# Side-chain replacements in a nanobody against NapF

The nanobody covers a patch of loops and short helices on the ferredoxin-type protein NapF from Pseudovibrio, where nonpolar side chains lie among exposed backbone groups and charged residues. All structures and binding outcomes described here come from computation, and none has been measured.

Target sequence: MQAQMERRRFLGISKYAEDKPCPPYSISIDKFSDACTGCGDCVSACPEKILLISERSRLAVVDFGMGSCTFCEECVDACKEGALVKTDEAPWAMKATIGSNCLSFQKIACRACADFCEMRAIRFHLGLGGQQIPDLDSEACTGCGACLVACPNGSIEMREIKLQEEVL

Starting nanobody sequence: QLQLVESGGGLVQPGGSLRLSCEASGFISSTTSNGWYRQAPGKQRELVAFIYSDGGTDYADSVKGRFTISRDNAKNTVYLQMNSLRPEDTAIYYCAAIQRRGRGVRKYWGKGTPVTVSS

A model of the two together, with the target as the first chain:
């Protein structure tokens, strides 16, 4: 209860009350919030203009509303606080998730997400009703957000998939 | 970069028609998709009509059969023909463009054009 530290684990408070993720290349969430000063150097450096300083948390966050990540590392190069670091592993654990409001589930011939997916992580198969059903290959997905940008009705979310831990 | 300018909005009686235009300036690519969205007072912005890069179209259920999206690539202009207008269609209408720019995907919005349907 007087657990400022537990607020980081408690749903809907502190950092996780923020609905935008930390940038790619972020150090672990606990360490990122301590290291990031909200200076905005990564925001200025991002050519895709997808980074901003959250008014709520005062930390750097990603907003895919207007653009996608190209993983160019300009944000890492600009960060002098060590909150963003180069890695030989995946830049982050974020993956796209196709929600139930997808037009294809409503028998509309929508292929927008697949058309913009550079990794070809989204494929379609024929459903029982003759509709085209999108399938996302989370292993191929980089979490770039392109499909979210392209989705006509906002049916795609970016989520951290549990690739880092064992969850049912 | 890419700028979108909507026009054609205004005041119209129920049952009337309007044609909205969205003229694009700047770089246009063959992978561009376009949409019309609307936001009524106190409501969230919602999809009205969408046209894909291959020319396919989709519509919100509330406007099917009454609205038609089209695109004239030679004029870099997207249209929304709105027929049989109802008071519930009153909103600010926004044009959007989604296109690939290099390796990235970008979305652009116009400033909006108001449409009022009232007797």
């Amino acid at each position: 209860m007087q657990a400022q530290m537990e607020r980081r684990r408690f749903l809907g408070i502190s950092k996780y009350a923020e609905d935008k993720p930390c940038p790619p290349y972020s150090i672990s969430i606990d360490k990122f919030s301590d290291a990031c000063t909200g200076c905005g150097d990564c925001v200025s450096a991002c050519p895709e203009k997808i980074l901003l300083i959250s008014e709520r948390s005062r930390l750097a966050v990603v907003d895919f509303g207007m653009g996608s990540c190209t993983f160019c590392e300009e944000c890492v190069d600009a960060c002098k606080e060590g909150a963003l670091v180069k890695t030989d592993e995946a830049p982050w654990a974020m993956k796209a998730t196709i929600g139930s409001n997808c037009l294809s589930f409503q028998k509309i011939a929508c292929r927008a997400c697949a058309d913009f997916c550079e990794m070809r992580a989204i494929r379609f198969h024929l459903g029982l009703g003759g509709q085209q059903i999108p399938d996302l290959d989370s292993e191929a997905c980089t979490g770039c957000g392109a499909c979210l940008v392209a989705c006509p009705n906002g049916s795609i979310e970016m989520r951290e998939i549990k690739l880092q831990e064992e969850v049912l | 970069q890419l700028q979108l300018v909507e026009s054609g909005g205004g005041l119209v009686q129920p049952g009337g028609s309007l044609r909205l235009s969205c003229e694009a300036s700047g770089f246009i690519s063959s992978t561009t998709s376009n949409g019309w969205y609307r936001q009524a007072p106190g409501k969230q912005r919602e999809l009205v009509a969408f046209i894909y890069s291959d020319g396919g179209t989709d519509y919100a259920d509330s406007v099917k059969g009454r609205f038609t999206i089209s695109r004239d690539n030679a004029k870099n202009t997207v249209y929304l023909q709105m027929n049989s207008l109802r008071p519930e269609d009153t909103a600010i209408y926004y044009c959007a463009a989604i296109q690939r720019r290099g390796r990235g995907v970008r979305k652009y919005w116009g400033k909006g054009t108001p449409v009022t349907v009232s007797s």

Residues are numbered sequentially along each chain, without an antibody numbering scheme. In the starting model, CDR3 runs across the target's Met66, Ser68, Phe116 and Val149. CDR2 meets the target between Ile108 and Ala112 and joins framework residues around the target's Pro152. This design is the first lead.

## 1. Arg100Ser

With Arg100Ser in CDR3, the design scores far below the starting nanobody. Arginine lies against the target's Phe116 and hydrogen-bonds to its backbone. Serine is probably too short to do the same, although the variant has no reliable bound model to confirm this.

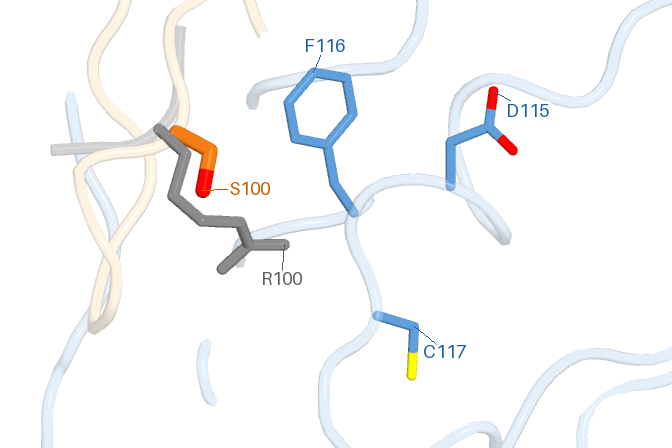
Arg100Ser beside target Asp115, Phe116 and Cys117, with the old side chain gray, the new one orange and target residues blue. Throughout, dashed lines are the polar contacts of just the one model drawn; the text counts only contacts that most of the models share.

## 2. Lys107Tyr

Computed binding drops sharply with Lys107Tyr in CDR3. Lysine pairs backbone to backbone with the target's Met66 and rests against Met66 and Val149. The variant cannot be placed with confidence; a rigid ring may not fit where a flexible chain does.

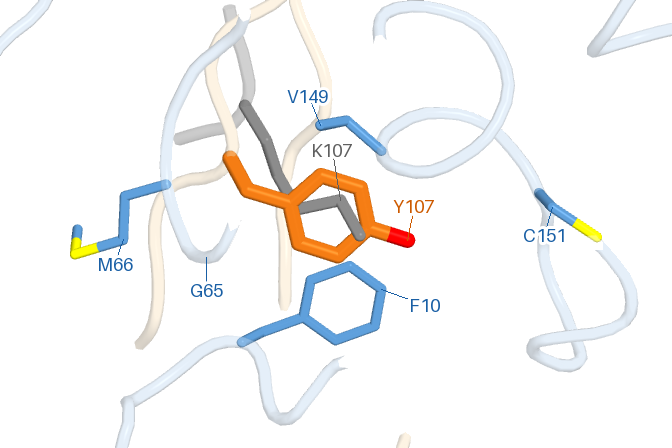
Lys107Tyr with target Gly65, Met66, Val149 and Cys151.

## 3. Gly104Ala

The Gly104Ala design is predicted to bind more tightly and becomes the current lead. This CDR3 glycine only grazes the target's Glu48, Ser68 and Thr70, whereas alanine sits against Glu48. Elsewhere, binder Ser33 gains contact with target Phe116, while binder Leu47 leaves target Asn153 and binder Arg106 loses a hydrogen bond to target Pro47. The added methyl group may help by filling a small gap or by stiffening the loop.

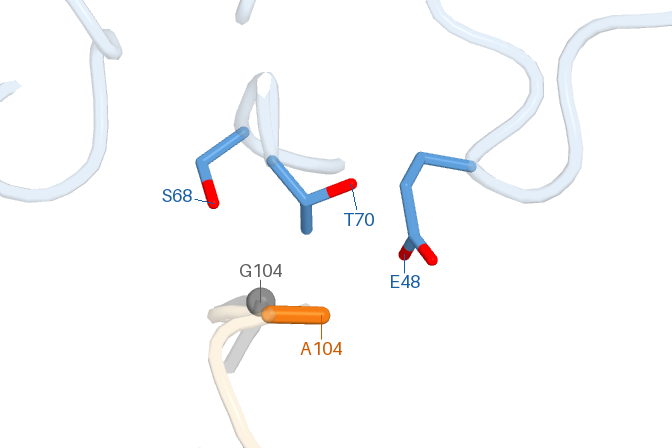
Gly104Ala near target Glu48, Ser68 and Thr70.

## 4. Phe50Lys

Phe50Lys, in CDR2, makes the modelled interaction much weaker than the current lead's. The phenyl ring rests on the target's Pro152, a favorable kind of nonpolar pairing. No dependable pose emerges with lysine, which probably sacrifices that pairing and brings a charge onto a nonpolar surface.

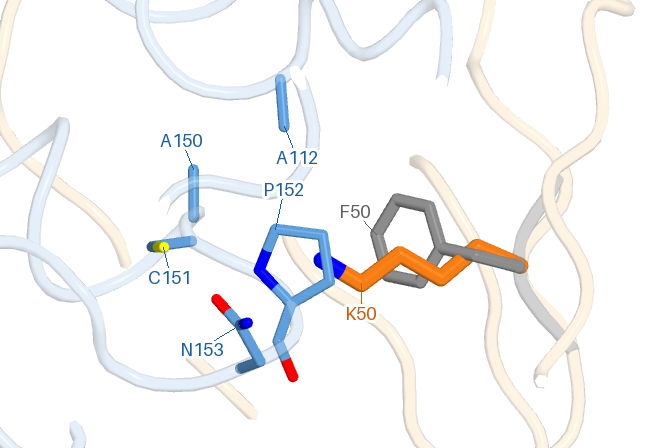
Phe50Lys laid onto the earlier design's pose, with target Ala112, Ala150, Pro152 and Asn153.

## 5. Tyr52Phe

The design carrying Tyr52Phe in CDR2 is expected to be a weaker binder. In the current lead, tyrosine contacts the target's Cys110 and Ala112 and hydrogen-bonds to the backbone of Ala109. Phenylalanine keeps the packing and reaches target Pro152, but has no hydroxyl for that bond. Binder Tyr37 also loses its packing against Pro152, and binder Lys107 its hydrogen bond to target Val149. Any of these losses may contribute.

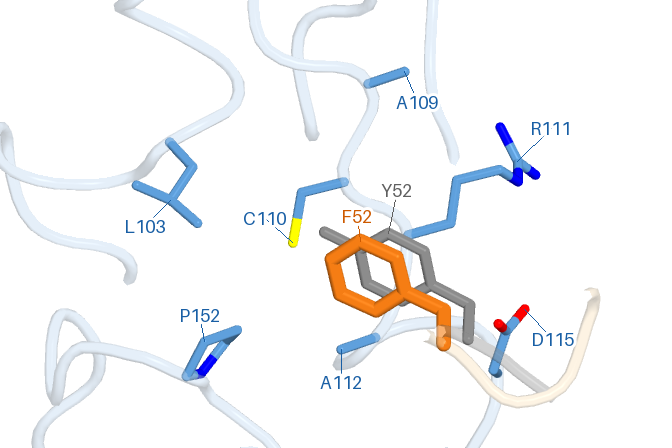
Tyr52Phe among target Ala109, Cys110, Ala112 and Pro152.

## 6. Val105His

Val105His sends computed binding far down. This CDR3 valine nestles among the target's Phe116, Ala146 and Val149 while its backbone hydrogen-bonds to target Ser68. Histidine is likely too large and polar for that hollow, though the variant's placement is too uncertain to show it.

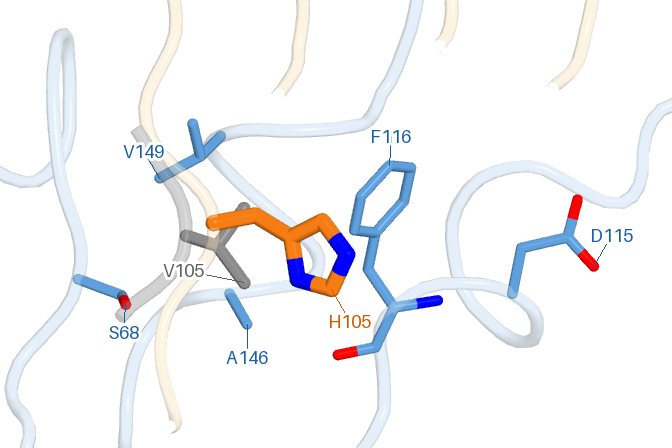
Val105His laid onto the earlier design's pose, with target Ser68, Phe116, Ala146 and Val149.

## 7. Lys107Ala

The Lys107Ala design scores below the current lead. Alanine preserves the backbone pairing and packing with the target's Met66. It gives up lysine's contact with target Val149, including a hydrogen bond to that backbone, which suggests that the side chain's reach matters.

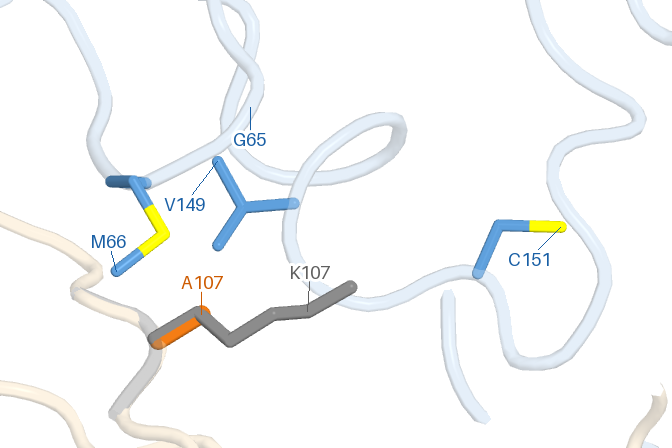
Lys107Ala with target Gly65, Met66, Val149 and Cys151.

## 8. Arg100Ile

With Arg100Ile, the nanobody is predicted to bind far more weakly. No trustworthy complex is obtained, but an isoleucine side chain cannot reproduce arginine's hydrogen bond to the backbone of target Phe116. Since small, polar serine also fares badly, the position appears to need both length and a hydrogen-bond donor.

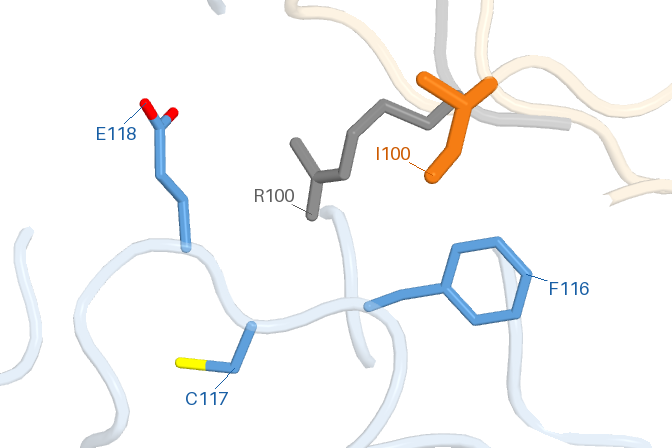
Arg100Ile beside target Phe116, Cys117 and Glu118.

## 9. Ile98Ser

The modelled interaction gets weaker with Ile98Ser in CDR3. Isoleucine covers the target's Phe116 and Ala150, and serine trades this for a hydrogen bond to the backbone of target Val149. Binder Arg103 and Lys107 also lose their hydrogen bonds to target Thr70 and Val149, respectively. The new polar contact apparently does not repay these losses.

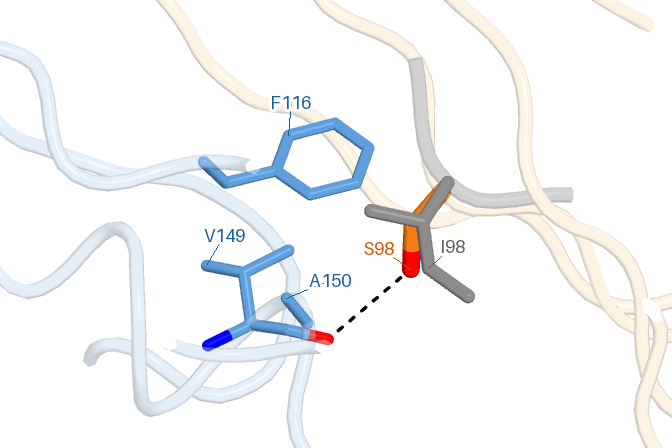
Ile98Ser with target Phe116, Val149 and Ala150.

## 10. Arg103Gln

Arg103Gln, also in CDR3, lowers computed binding. Arginine forms a salt bridge with the target's Glu118, lies against Thr70 and hydrogen-bonds to its backbone, while glutamine hardly reaches either residue. Further away, binder Ser33 parts from target Phe116 and binder Lys107 from target Val149, so the cost may not be purely local.

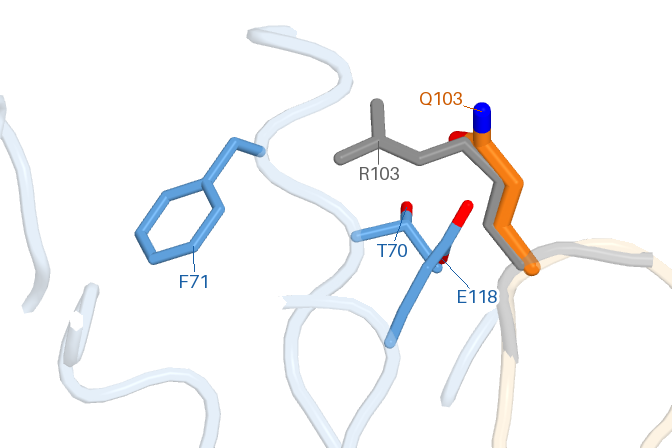
Arg103Gln near target Thr70, Phe71 and Glu118.

## 11. Asp58Ala

The design with Asp58Ala in CDR2 scores above the current lead and takes its place, retaining Gly104Ala. Aspartate lies against the target's Ile108, whereas alanine only skims Ile108 and Ala109. No new contact explains the gain. One possibility is that alanine avoids the cost of holding a negative charge beside a hydrophobic side chain.

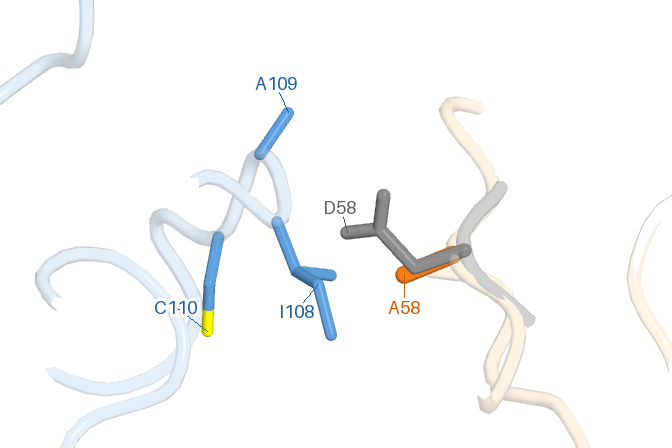
Asp58Ala beside target Ile108, Ala109 and Cys110.

## 12. Tyr52Met

Computed binding goes up with Tyr52Met, which joins Gly104Ala and Asp58Ala in the current lead. Methionine loses tyrosine's hydrogen bond to target Ala109 but keeps contact with Cys110 and Ala112 and adds Arg111. Binder Thr31 now meets target Phe116 and binder Phe50 meets target Ala112, while binder Ala104 leaves target Glu48. Phenylalanine also lacks the hydroxyl and scores below tyrosine, so methionine's advantage plausibly comes from a flexible chain that molds to this surface.

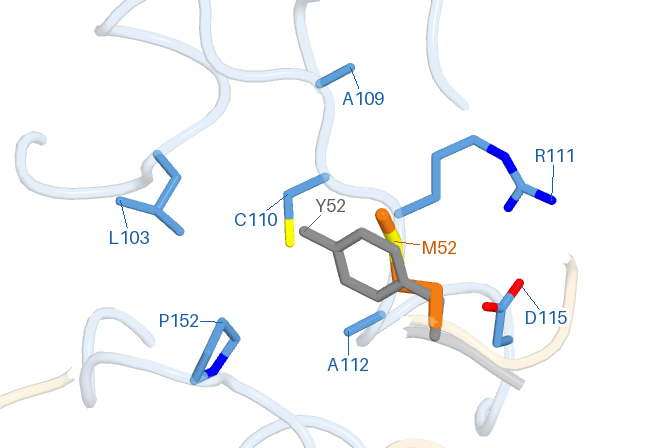
Tyr52Met among target Ala109, Cys110, Arg111 and Ala112.

## 13. Arg103Ser

Arg103Ser leaves predicted binding about the same and is not carried forward. Serine gives up the contacts with target Thr70 and replaces the salt bridge to Glu118 with a hydrogen bond. That bond may compensate, or arginine's contacts may be worth less than they appear.

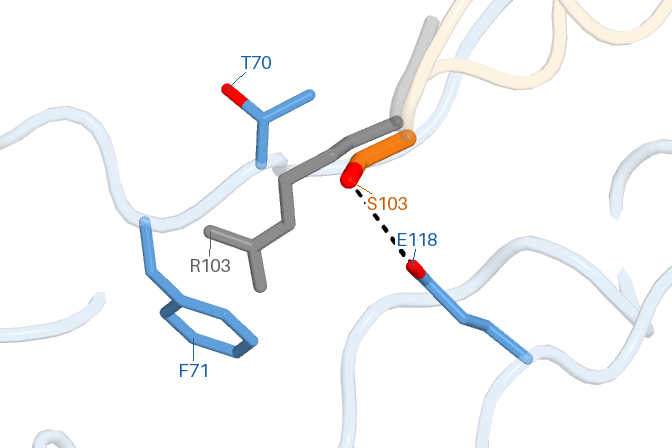
Arg103Ser near target Thr70, Phe71 and Glu118.

## 14. Arg103Leu

The Arg103Leu design scores level with the current lead, which stays in place. Leucine rests on target Thr70 without bonding to Glu118, and binder Arg100 gains a hydrogen bond to the backbone of target Asp115. The salt bridge therefore seems dispensable. Serine and leucine each keep a target partner while glutamine keeps almost no contact, which may explain the difference, although glutamine is assessed in an earlier lead.

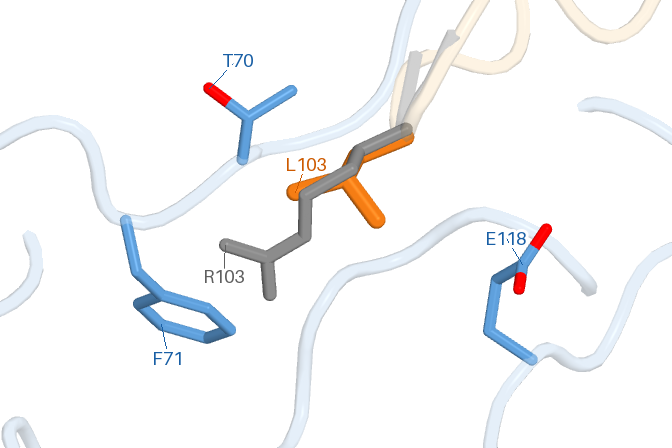
Arg103Leu near target Thr70, Phe71 and Glu118.

## 15. Lys107Arg

The modelled interaction is essentially unchanged by Lys107Arg, and lysine is retained. Arginine holds the same contacts with target Met66 and hydrogen-bonds to the backbones of Val149 and Cys151, in place of lysine's packing against Val149. Set beside tyrosine and alanine, this suggests a preference for a long, flexible, positive side chain.

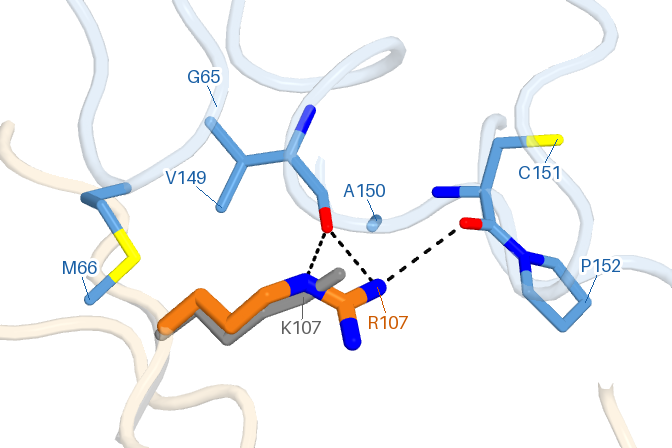
Lys107Arg with target Met66, Val149 and Cys151.

## The final design

The best design combines Tyr52Met, Asp58Ala and Gly104Ala. It is expected to be a much stronger binder than the starting nanobody, and its interface is modelled with confidence.

Final nanobody sequence: QLQLVESGGGLVQPGGSLRLSCEASGFISSTTSNGWYRQAPGKQRELVAFIMSDGGTAYADSVKGRFTISRDNAKNTVYLQMNSLRPEDTAIYYCAAIQRRGRAVRKYWGKGTPVTVSS

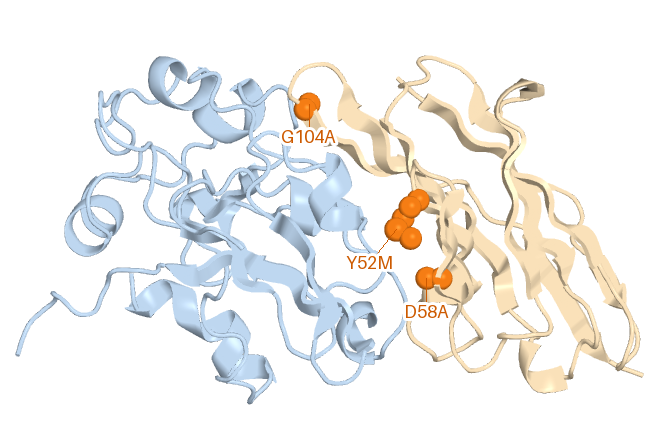
The whole final complex, with the target pale blue, the binder pale orange and the side chains that differ from the start as orange spheres.

## What the predictions favor against NapF

The predictions favor a nonpolar core, with binder Ile98 and Val105 on the target surface formed by Phe116, Ala146, Val149 and Ala150, and binder Phe50 on target Pro152. Long, positive side chains flank it: arginine at binder position 100 reaches the backbone of target Phe116, and lysine or arginine at 107 spans target Met66 and Val149. CDR3 also pairs its backbone with target Met66 and Ser68.

Around this core, the models prefer methionine at binder position 52 and alanine at 58 and 104, while position 103 accepts arginine, serine or leucine about equally. They argue against polar or charged replacements at binder positions 50, 98 and 105, shorter side chains at 100, tyrosine or alanine at 107, phenylalanine at 52 and glutamine at 103.